User: What surface does this minibinder cover on its target, a DUF3304 domain-containing protein from Pseudoduganella?

Target: MMAHCLSACAIAESAQLNTYNASIGIVNHTNRYIYATRVGSDAGGHAARYSAGIANMCCVTLPLQWHSGLSLMVQWDMPEGTRHIWKKKEVIVEKYGKPGSVYLHFFPNDEVRIVVTDWVGGSLKHPIQPPDEPSN

Starting binder: SLSEEDKEILEELIEMYDELKELSERVAEVVERLDKKYGKSDPRYKLAVRLYKSLIEEPFAIVDIYEAIA

Model: The binder's two helices lie across target strands bearing Tyr35, Ala36, Thr37, Arg38, Asp77 and Trp86, and reach loops bearing His46, Met57 and His84. All structures and binding effects here are computed, so they are presumably sensible guesses but not measurements.

User: The first candidate has glutamate in place of Ala61 and threonine in place of Tyr66. On the binder, Ala61 grazes target Arg38 and Tyr66 rests against target Trp86. Do these edits weaken or strengthen the predicted grip?

Model: They weaken it greatly, leaving no reliable modelled pose, so the start remains the running best. Losing an aromatic neighbour for Trp86 may matter, but the edits cannot be separated.

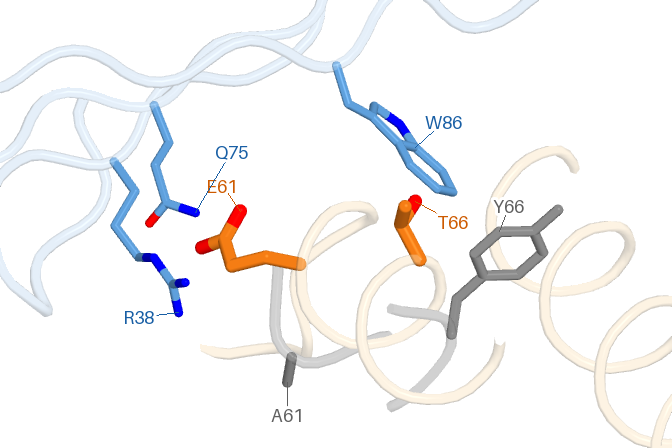
Glutamate in place of Ala61 and threonine in place of Tyr66, overlaid on the earlier pose, with old side chains gray, new ones orange and target Arg38, Gln75 and Trp86 blue. Each close-up shows one of several predicted models, with close polar atoms joined by dashes; the text goes by what most predictions agree on, which may be fewer bonds.

User: Binder Asp18 hydrogen-bonds to target His84, and Pro59 packs against target Ala36. Is a candidate with asparagine in place of Asp18 and alanine in place of Pro59 expected to bind worse?

Model: No, better, and it becomes the running best. Asn18 keeps the bond and also packs against His84, while Ala59 just brushes target Tyr35. Binder Lys53 gains a backbone bond to target Cys58. Removing proline may regularize the second helix, though either edit could be responsible.

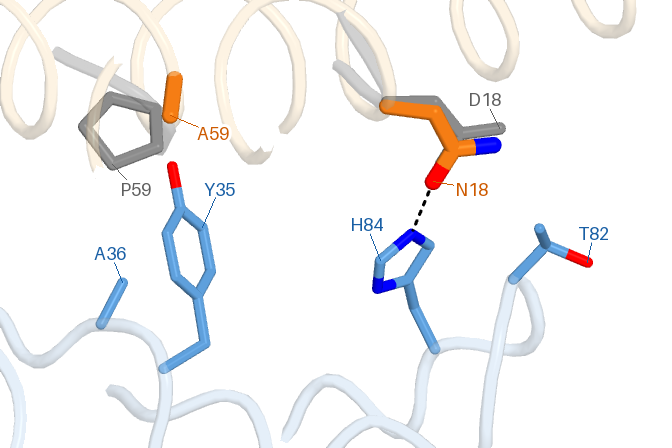
Asparagine in place of Asp18 and alanine in place of Pro59, with target Tyr35, Ala36 and His84.

User: Binder Lys21 lies against target Tyr35 and Pro79. If I introduce tryptophan in place of Lys21, does predicted binding go down?

Model: Yes, it drops steeply, and no dependable pose emerges. A slim, flexible chain probably fits between those rings where a rigid indole cannot.

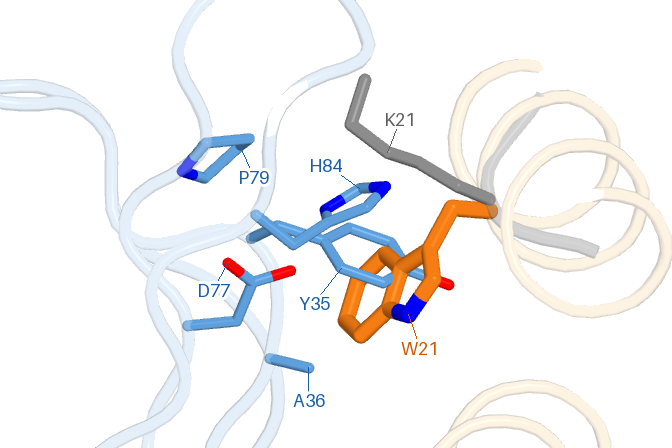
Tryptophan in place of Lys21, overlaid on the earlier pose beside target Tyr35 and Pro79.

User: Binder Tyr17 touches target Tyr35, Asp77, His84 and Trp86, hydrogen-bonding to Asp77 and Trp86. Would a candidate with alanine in place of Tyr17 outcompete the running best?

Model: No, it is predicted to lose badly, with no trustworthy placement. A methyl group presumably cannot fill that aromatic niche, and it offers no side-chain hydrogen bonds.

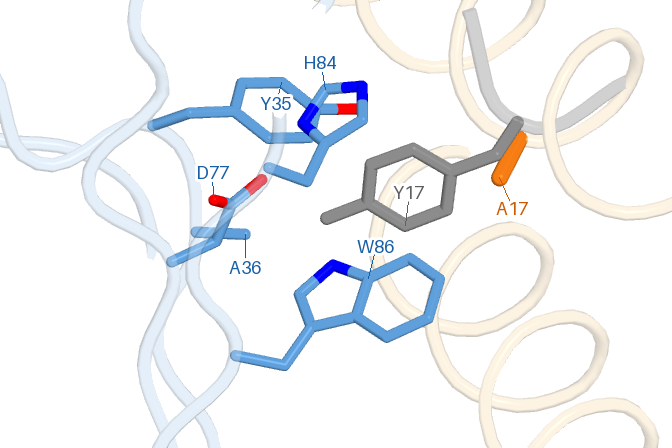
Alanine in place of Tyr17, overlaid on the earlier pose near target Tyr35, Asp77, His84 and Trp86.

User: Is it correct to say that tryptophan in place of Tyr17, among those same neighbours, outperforms the running best?

Model: Incorrect; it is predicted to underperform severely, again without a settled pose. The niche seems to suit tyrosine's shape, and the larger ring also lacks the hydroxyl that can bond to target Asp77.

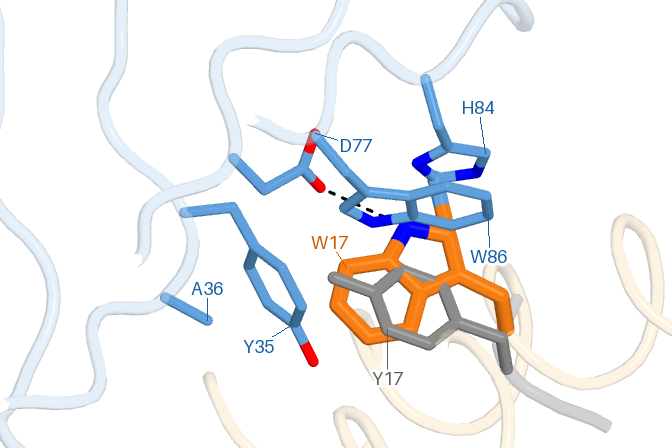
Tryptophan in place of Tyr17, with target Tyr35, Asp77, His84 and Trp86.

User: Binder Ser24 hydrogen-bonds to target Tyr35. Does glutamate in place of Ser24 loosen or tighten the modelled grip?

Model: It loosens it drastically, and the placement becomes uncertain. Glutamate may be too long for a bond made so close to the helix.

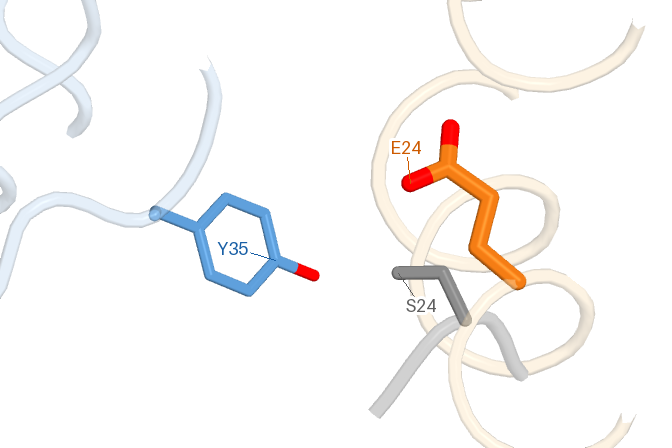
Glutamate in place of Ser24, beside target Tyr35.

User: Take phenylalanine in place of Tyr17, glutamate in place of Lys21, histidine in place of Tyr45 and glutamate in place of Asp64. Binder Tyr17 and Lys21 sit as before, Tyr45 hydrogen-bonds to target Asn56, and Asp64 forms a salt bridge with target Arg38. Is this candidate expected to bind worse?

Model: Yes, much worse, with no convincing pose. Phenylalanine lacks the hydroxyl, and Glu21 could bring negative charge near target Asp77, but no single edit can be blamed.

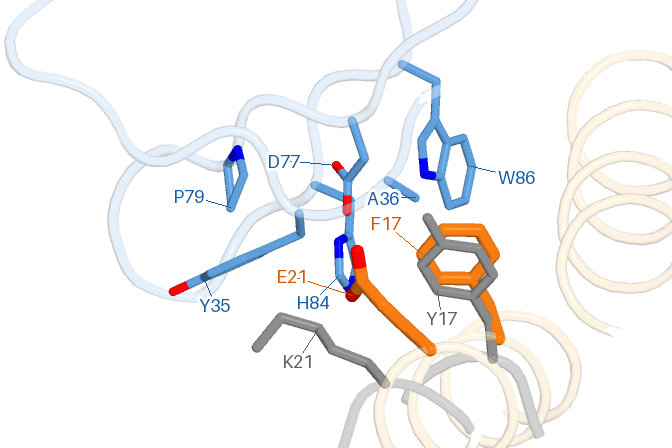
Phenylalanine in place of Tyr17 and glutamate in place of Lys21, with target Tyr35, Asp77, Pro79 and Trp86.

User: Binder Phe60 covers target Ala36, Thr37, Arg38 and Gln75. With tryptophan in place of Phe60, does predicted binding go down?

Model: No, it goes up, and this becomes the running best. Trp60 keeps those contacts, reaches target Trp76 and hydrogen-bonds to the backbone of target Thr37. The indole probably suits this strand surface because it combines a broad face with an NH donor that phenylalanine lacks.

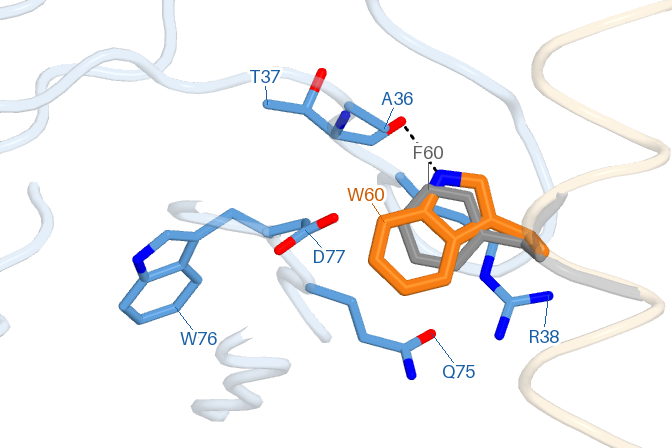
Tryptophan in place of Phe60, with target Thr37, Arg38, Gln75 and Trp76.

User: Consider alanine in place of Ile14, valine in place of Ser24, tyrosine in place of Trp60 and glutamate in place of Tyr66. Binder Ile14 and Tyr66 lean on target Trp86, Ser24 bonds to target Tyr35, and Trp60 covers the strands. Would this candidate outcompete the running best?

Model: No, it is predicted to lose heavily, and its pose is unreliable. The edits remove packing surface around Trp86, the serine hydroxyl and the indole together, so any of them could contribute.

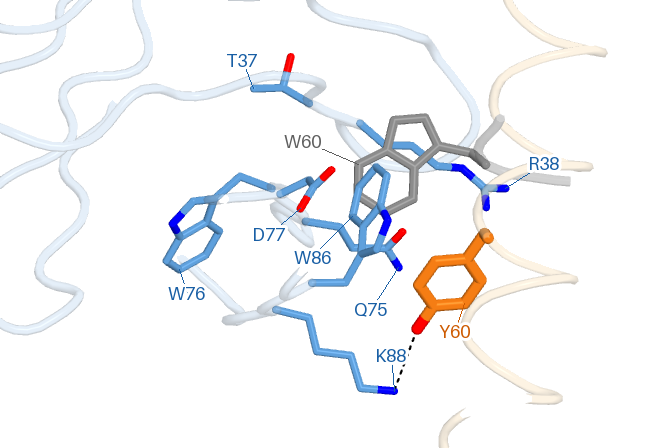
Tyrosine in place of Trp60, with target Thr37, Arg38, Trp76 and Trp86.

User: Is it right that asparagine in place of Trp60, the binder residue spanning target Thr37 and Trp76, outperforms the running best?

Model: No; it falls far short in the prediction, with no clear docking position. Asparagine can donate hydrogen bonds too, so the large ring's reach and packing appear to be needed.

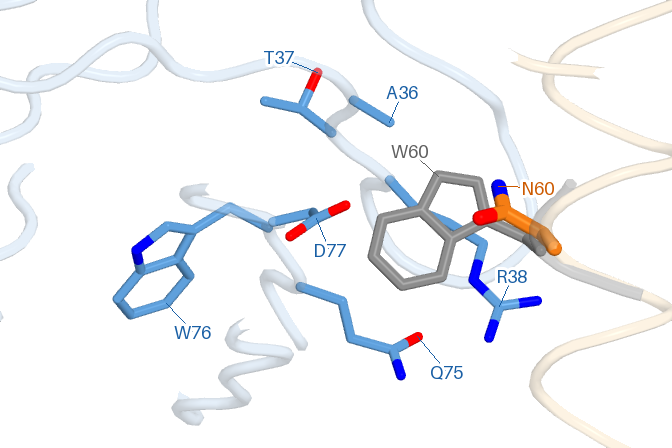
Asparagine in place of Trp60, overlaid on the earlier pose near target Thr37, Arg38 and Trp76.

User: Binder Tyr52 packs against target Gly45, His46 and Met57, hydrogen-bonding to both the side chain and backbone of His46. Does lysine in place of Tyr52 weaken or strengthen the predicted grip?

Model: It weakens it, so tyrosine stays. Lys52 still touches His46 but loses the bonds and the other packing. A flexible chain probably braces these loops less well than a flat ring with a hydroxyl.

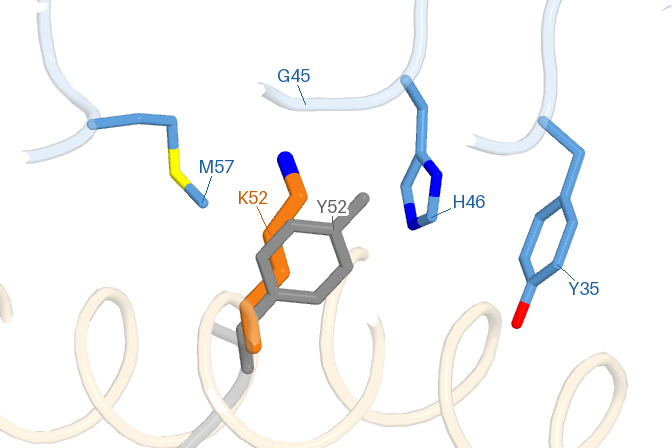
Lysine in place of Tyr52, with target Gly45, His46 and Met57.

User: Now take phenylalanine in place of Ile14, phenylalanine in place of Tyr17, glutamine in place of Asn18 and aspartate in place of Ser24. The originals touch target Trp86, the niche by Asp77, His84 and Tyr35, respectively. Is this candidate expected to bind worse?

Model: Yes, worse, though it keeps a pose. Binder Phe14 contacts His84 instead of Trp86, Gln18 holds His84 and adds a backbone bond to target Thr82, and Asp24 still bonds to Tyr35. Phe17 keeps the aromatic packing but loses the bonds to Asp77 and Trp86, a plausible cost that this combination cannot isolate.

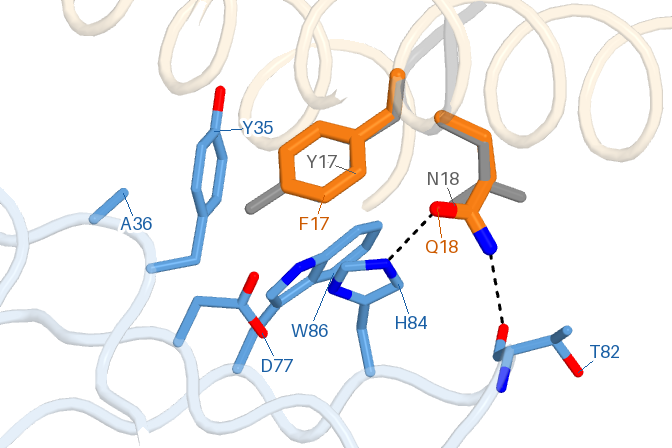
Phenylalanine in place of Tyr17 and glutamine in place of Asn18, with target Asp77, Thr82, His84 and Trp86.

User: Binder Leu20 only skims target Tyr35. If I introduce isoleucine in place of Leu20, does predicted binding fall?

Model: No, it rises, giving a new running best. Ile20 also only skims Tyr35, so the contacts do not explain the gain.

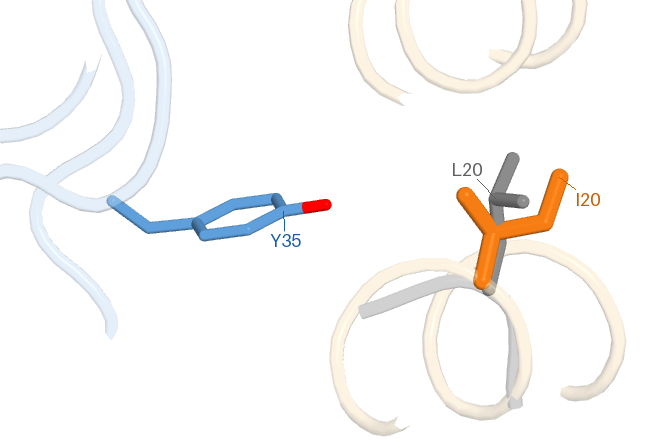
Isoleucine in place of Leu20, beside target Tyr35.

User: Binder Lys21 now touches target Tyr35, Pro79 and His84. Would tyrosine in place of Lys21 outcompete the running best?

Model: No, it is predicted to lose by a wide margin. The binder shifts, with Tyr21 against target Tyr35 and Ala36 and bonded to the backbone of target Thr37. Binder Ser24 and Glu25 lose their bonds to target Tyr35 and Tyr33. As with tryptophan, a ring seems not to fit the lysine's slot.

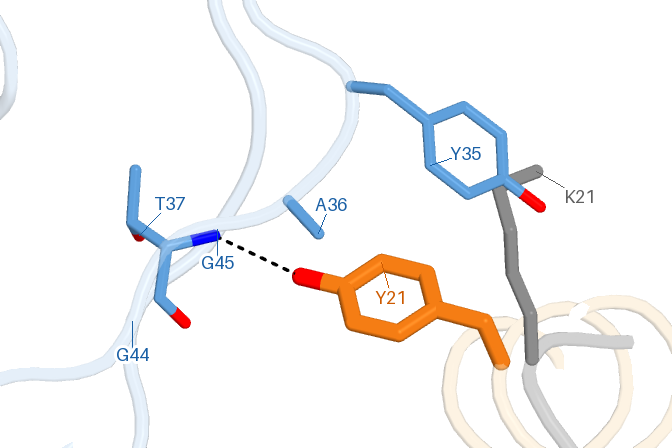
Tyrosine in place of Lys21, with the old binder overlaid on the new pose near target Tyr35, Ala36 and Thr37.

User: Binder Glu25 hydrogen-bonds to target Tyr33 and rests on target Tyr35. Is it correct that asparagine in place of Glu25 outperforms the running best?

Model: Incorrect; it is predicted to underperform. Asn25 hardly reaches either tyrosine, and binder Lys21 loses contact with target Pro79. The longer, charged glutamate probably meets the Tyr33 hydroxyl more easily.

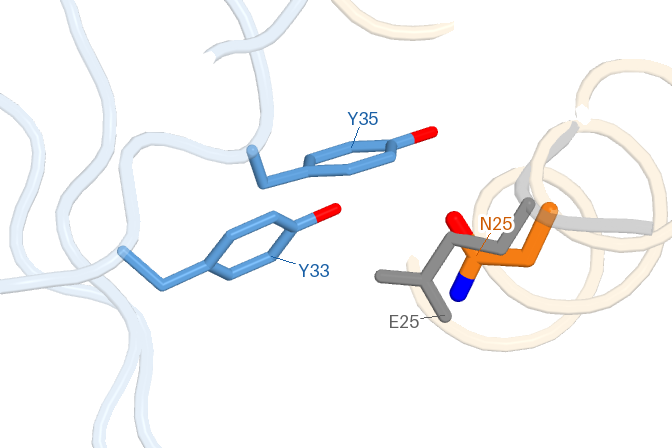
Asparagine in place of Glu25, with target Tyr33 and Tyr35.

User: Back at binder Tyr52, which holds target Gly45, His46 and Met57, does alanine in place of Tyr52 loosen or tighten the modelled grip?

Model: It loosens it sharply. Ala52 retains only a faint touch on Met57. The loss exceeds that with lysine, perhaps because lysine at least reaches His46.

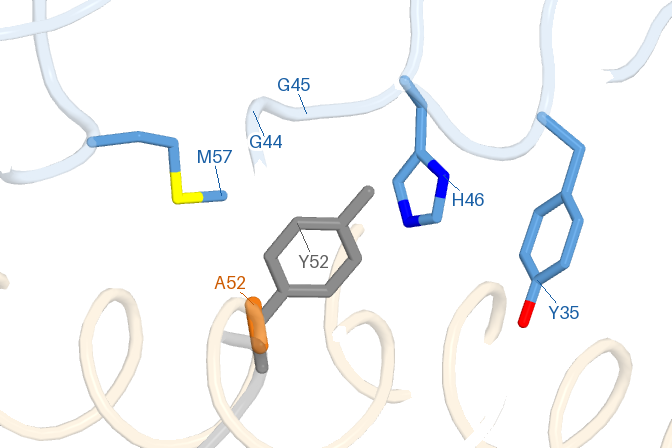
Alanine in place of Tyr52, with target Gly45, His46 and Met57.

User: Binder Glu57 makes only glancing contact with target Ala43. Is a candidate with glutamine in place of Glu57 expected to bind worse?

Model: No, about equally, and the running best keeps glutamate. Gln57 packs against Ala43 and hydrogen-bonds to the backbone of target Ser41 and Ala43. Such bonds may merely replace bonds to water, bringing little net gain.

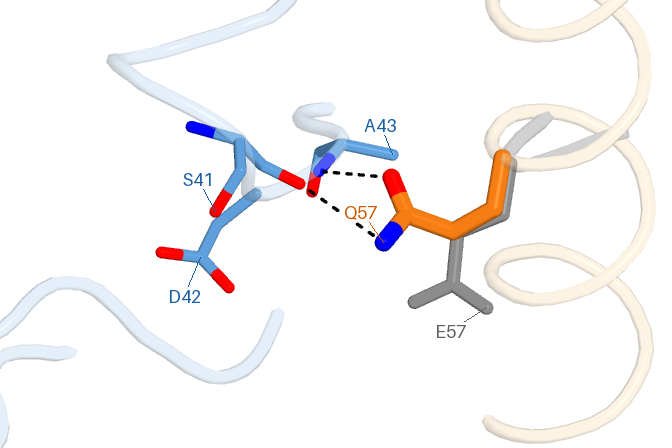
Glutamine in place of Glu57, with target Ser41, Asp42 and Ala43.

User: Binder Ser24 bonds to target Tyr35, and Asp64 pairs with target Arg38. With tyrosine in place of Ser24 and asparagine in place of Asp64, does predicted binding go down?

Model: Yes, it drops, and the pose shifts. Tyr24 just grazes target Ala36, Asn64 has no lasting partner, and binder Asn18 trades target His84 for Tyr35. Crowding at position 24, the lost salt bridge, or both could be responsible.

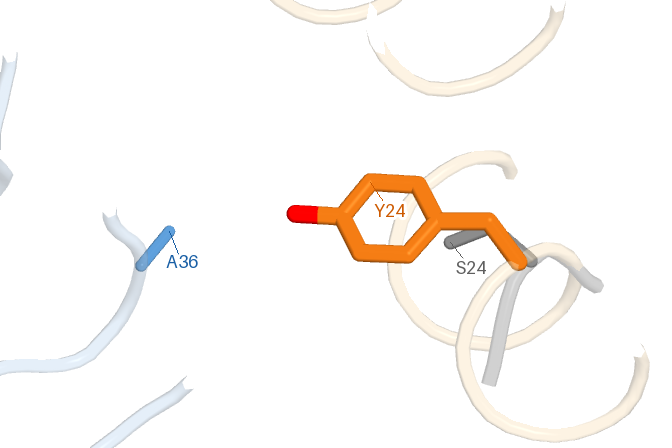
Tyrosine in place of Ser24, with the old binder overlaid on the new pose near target Ala36.

User: Consider asparagine in place of Ser1, glycine in place of Ala28, leucine in place of Ile56 and lysine in place of Val63. Binder Ser1 has no steady contact, Ala28 brushes target His46, Ile56 packs against target Tyr35 and Ala43, and Val63 against target Trp86. Would this candidate outcompete the running best?

Model: Yes, it plausibly would by the prediction, and it becomes the running best. Leu56 lies against target Tyr35, Ala36 and Gly45, while Asn1 and Gly28 make no steady contact. Lys63 still packs against Trp86, despite sitting near the like charge of target Arg38. Binder Glu25 and Ala59 gain packing on target Tyr33 and Tyr35, respectively. Leucine may seat the helix better, but no edit can take sole credit.

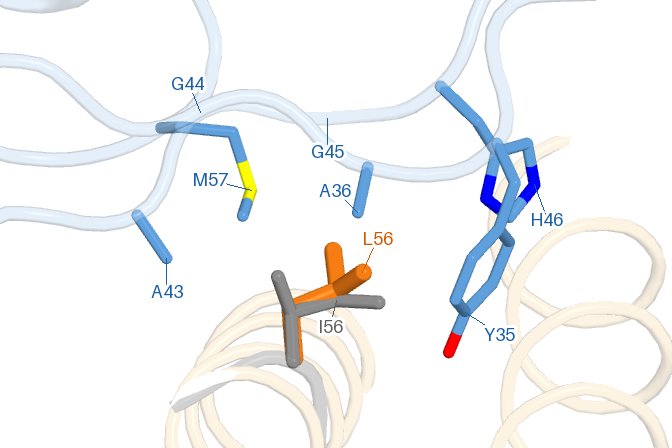
Leucine in place of Ile56, with target Tyr35, Ala36, Ala43 and Gly45.

User: Which design is best overall?

Model: That last candidate, which carries Asn1, Asn18, Ile20, Gly28, Leu56, Ala59, Trp60 and Lys63. It is predicted to bind far better than the start, and its modelled interface is confident.

Final binder: NLSEEDKEILEELIEMYNEIKELSERVGEVVERLDKKYGKSDPRYKLAVRLYKSLLEEAWAIKDIYEAIA

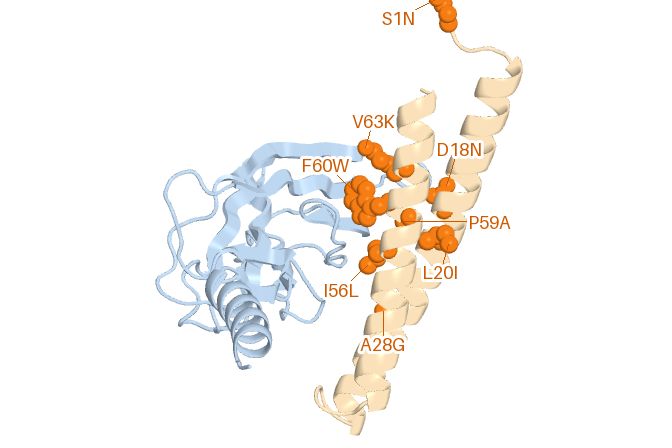
The whole final complex, with the target pale blue, the binder pale orange and side chains that differ from the start as orange spheres.

User: What does this target want from a binder?

Model: The predictions favor well-fitted aromatic anchors that also hydrogen-bond: binder Tyr17 by target Asp77 and Trp86, Tyr52 against target His46, and Trp60 across the strands at target Thr37. Around target Tyr35 and Tyr33, they favor a slender Lys21, a small polar Ser24 and a far-reaching Glu25.

The best design also has Asn18 on target His84, Leu56 on target Ala36, Ile14 and Tyr66 on target Trp86, and Asp64 paired with target Arg38, though these positions change only in combinations.

The predictions argue against shrinking the anchors, enlarging Tyr17, placing rings at binder position 21, putting long side chains at 24 or shortening Glu25. Added hydrogen bonds alone do not ensure better predicted binding; the side chain must also fit its site without displacing the helices.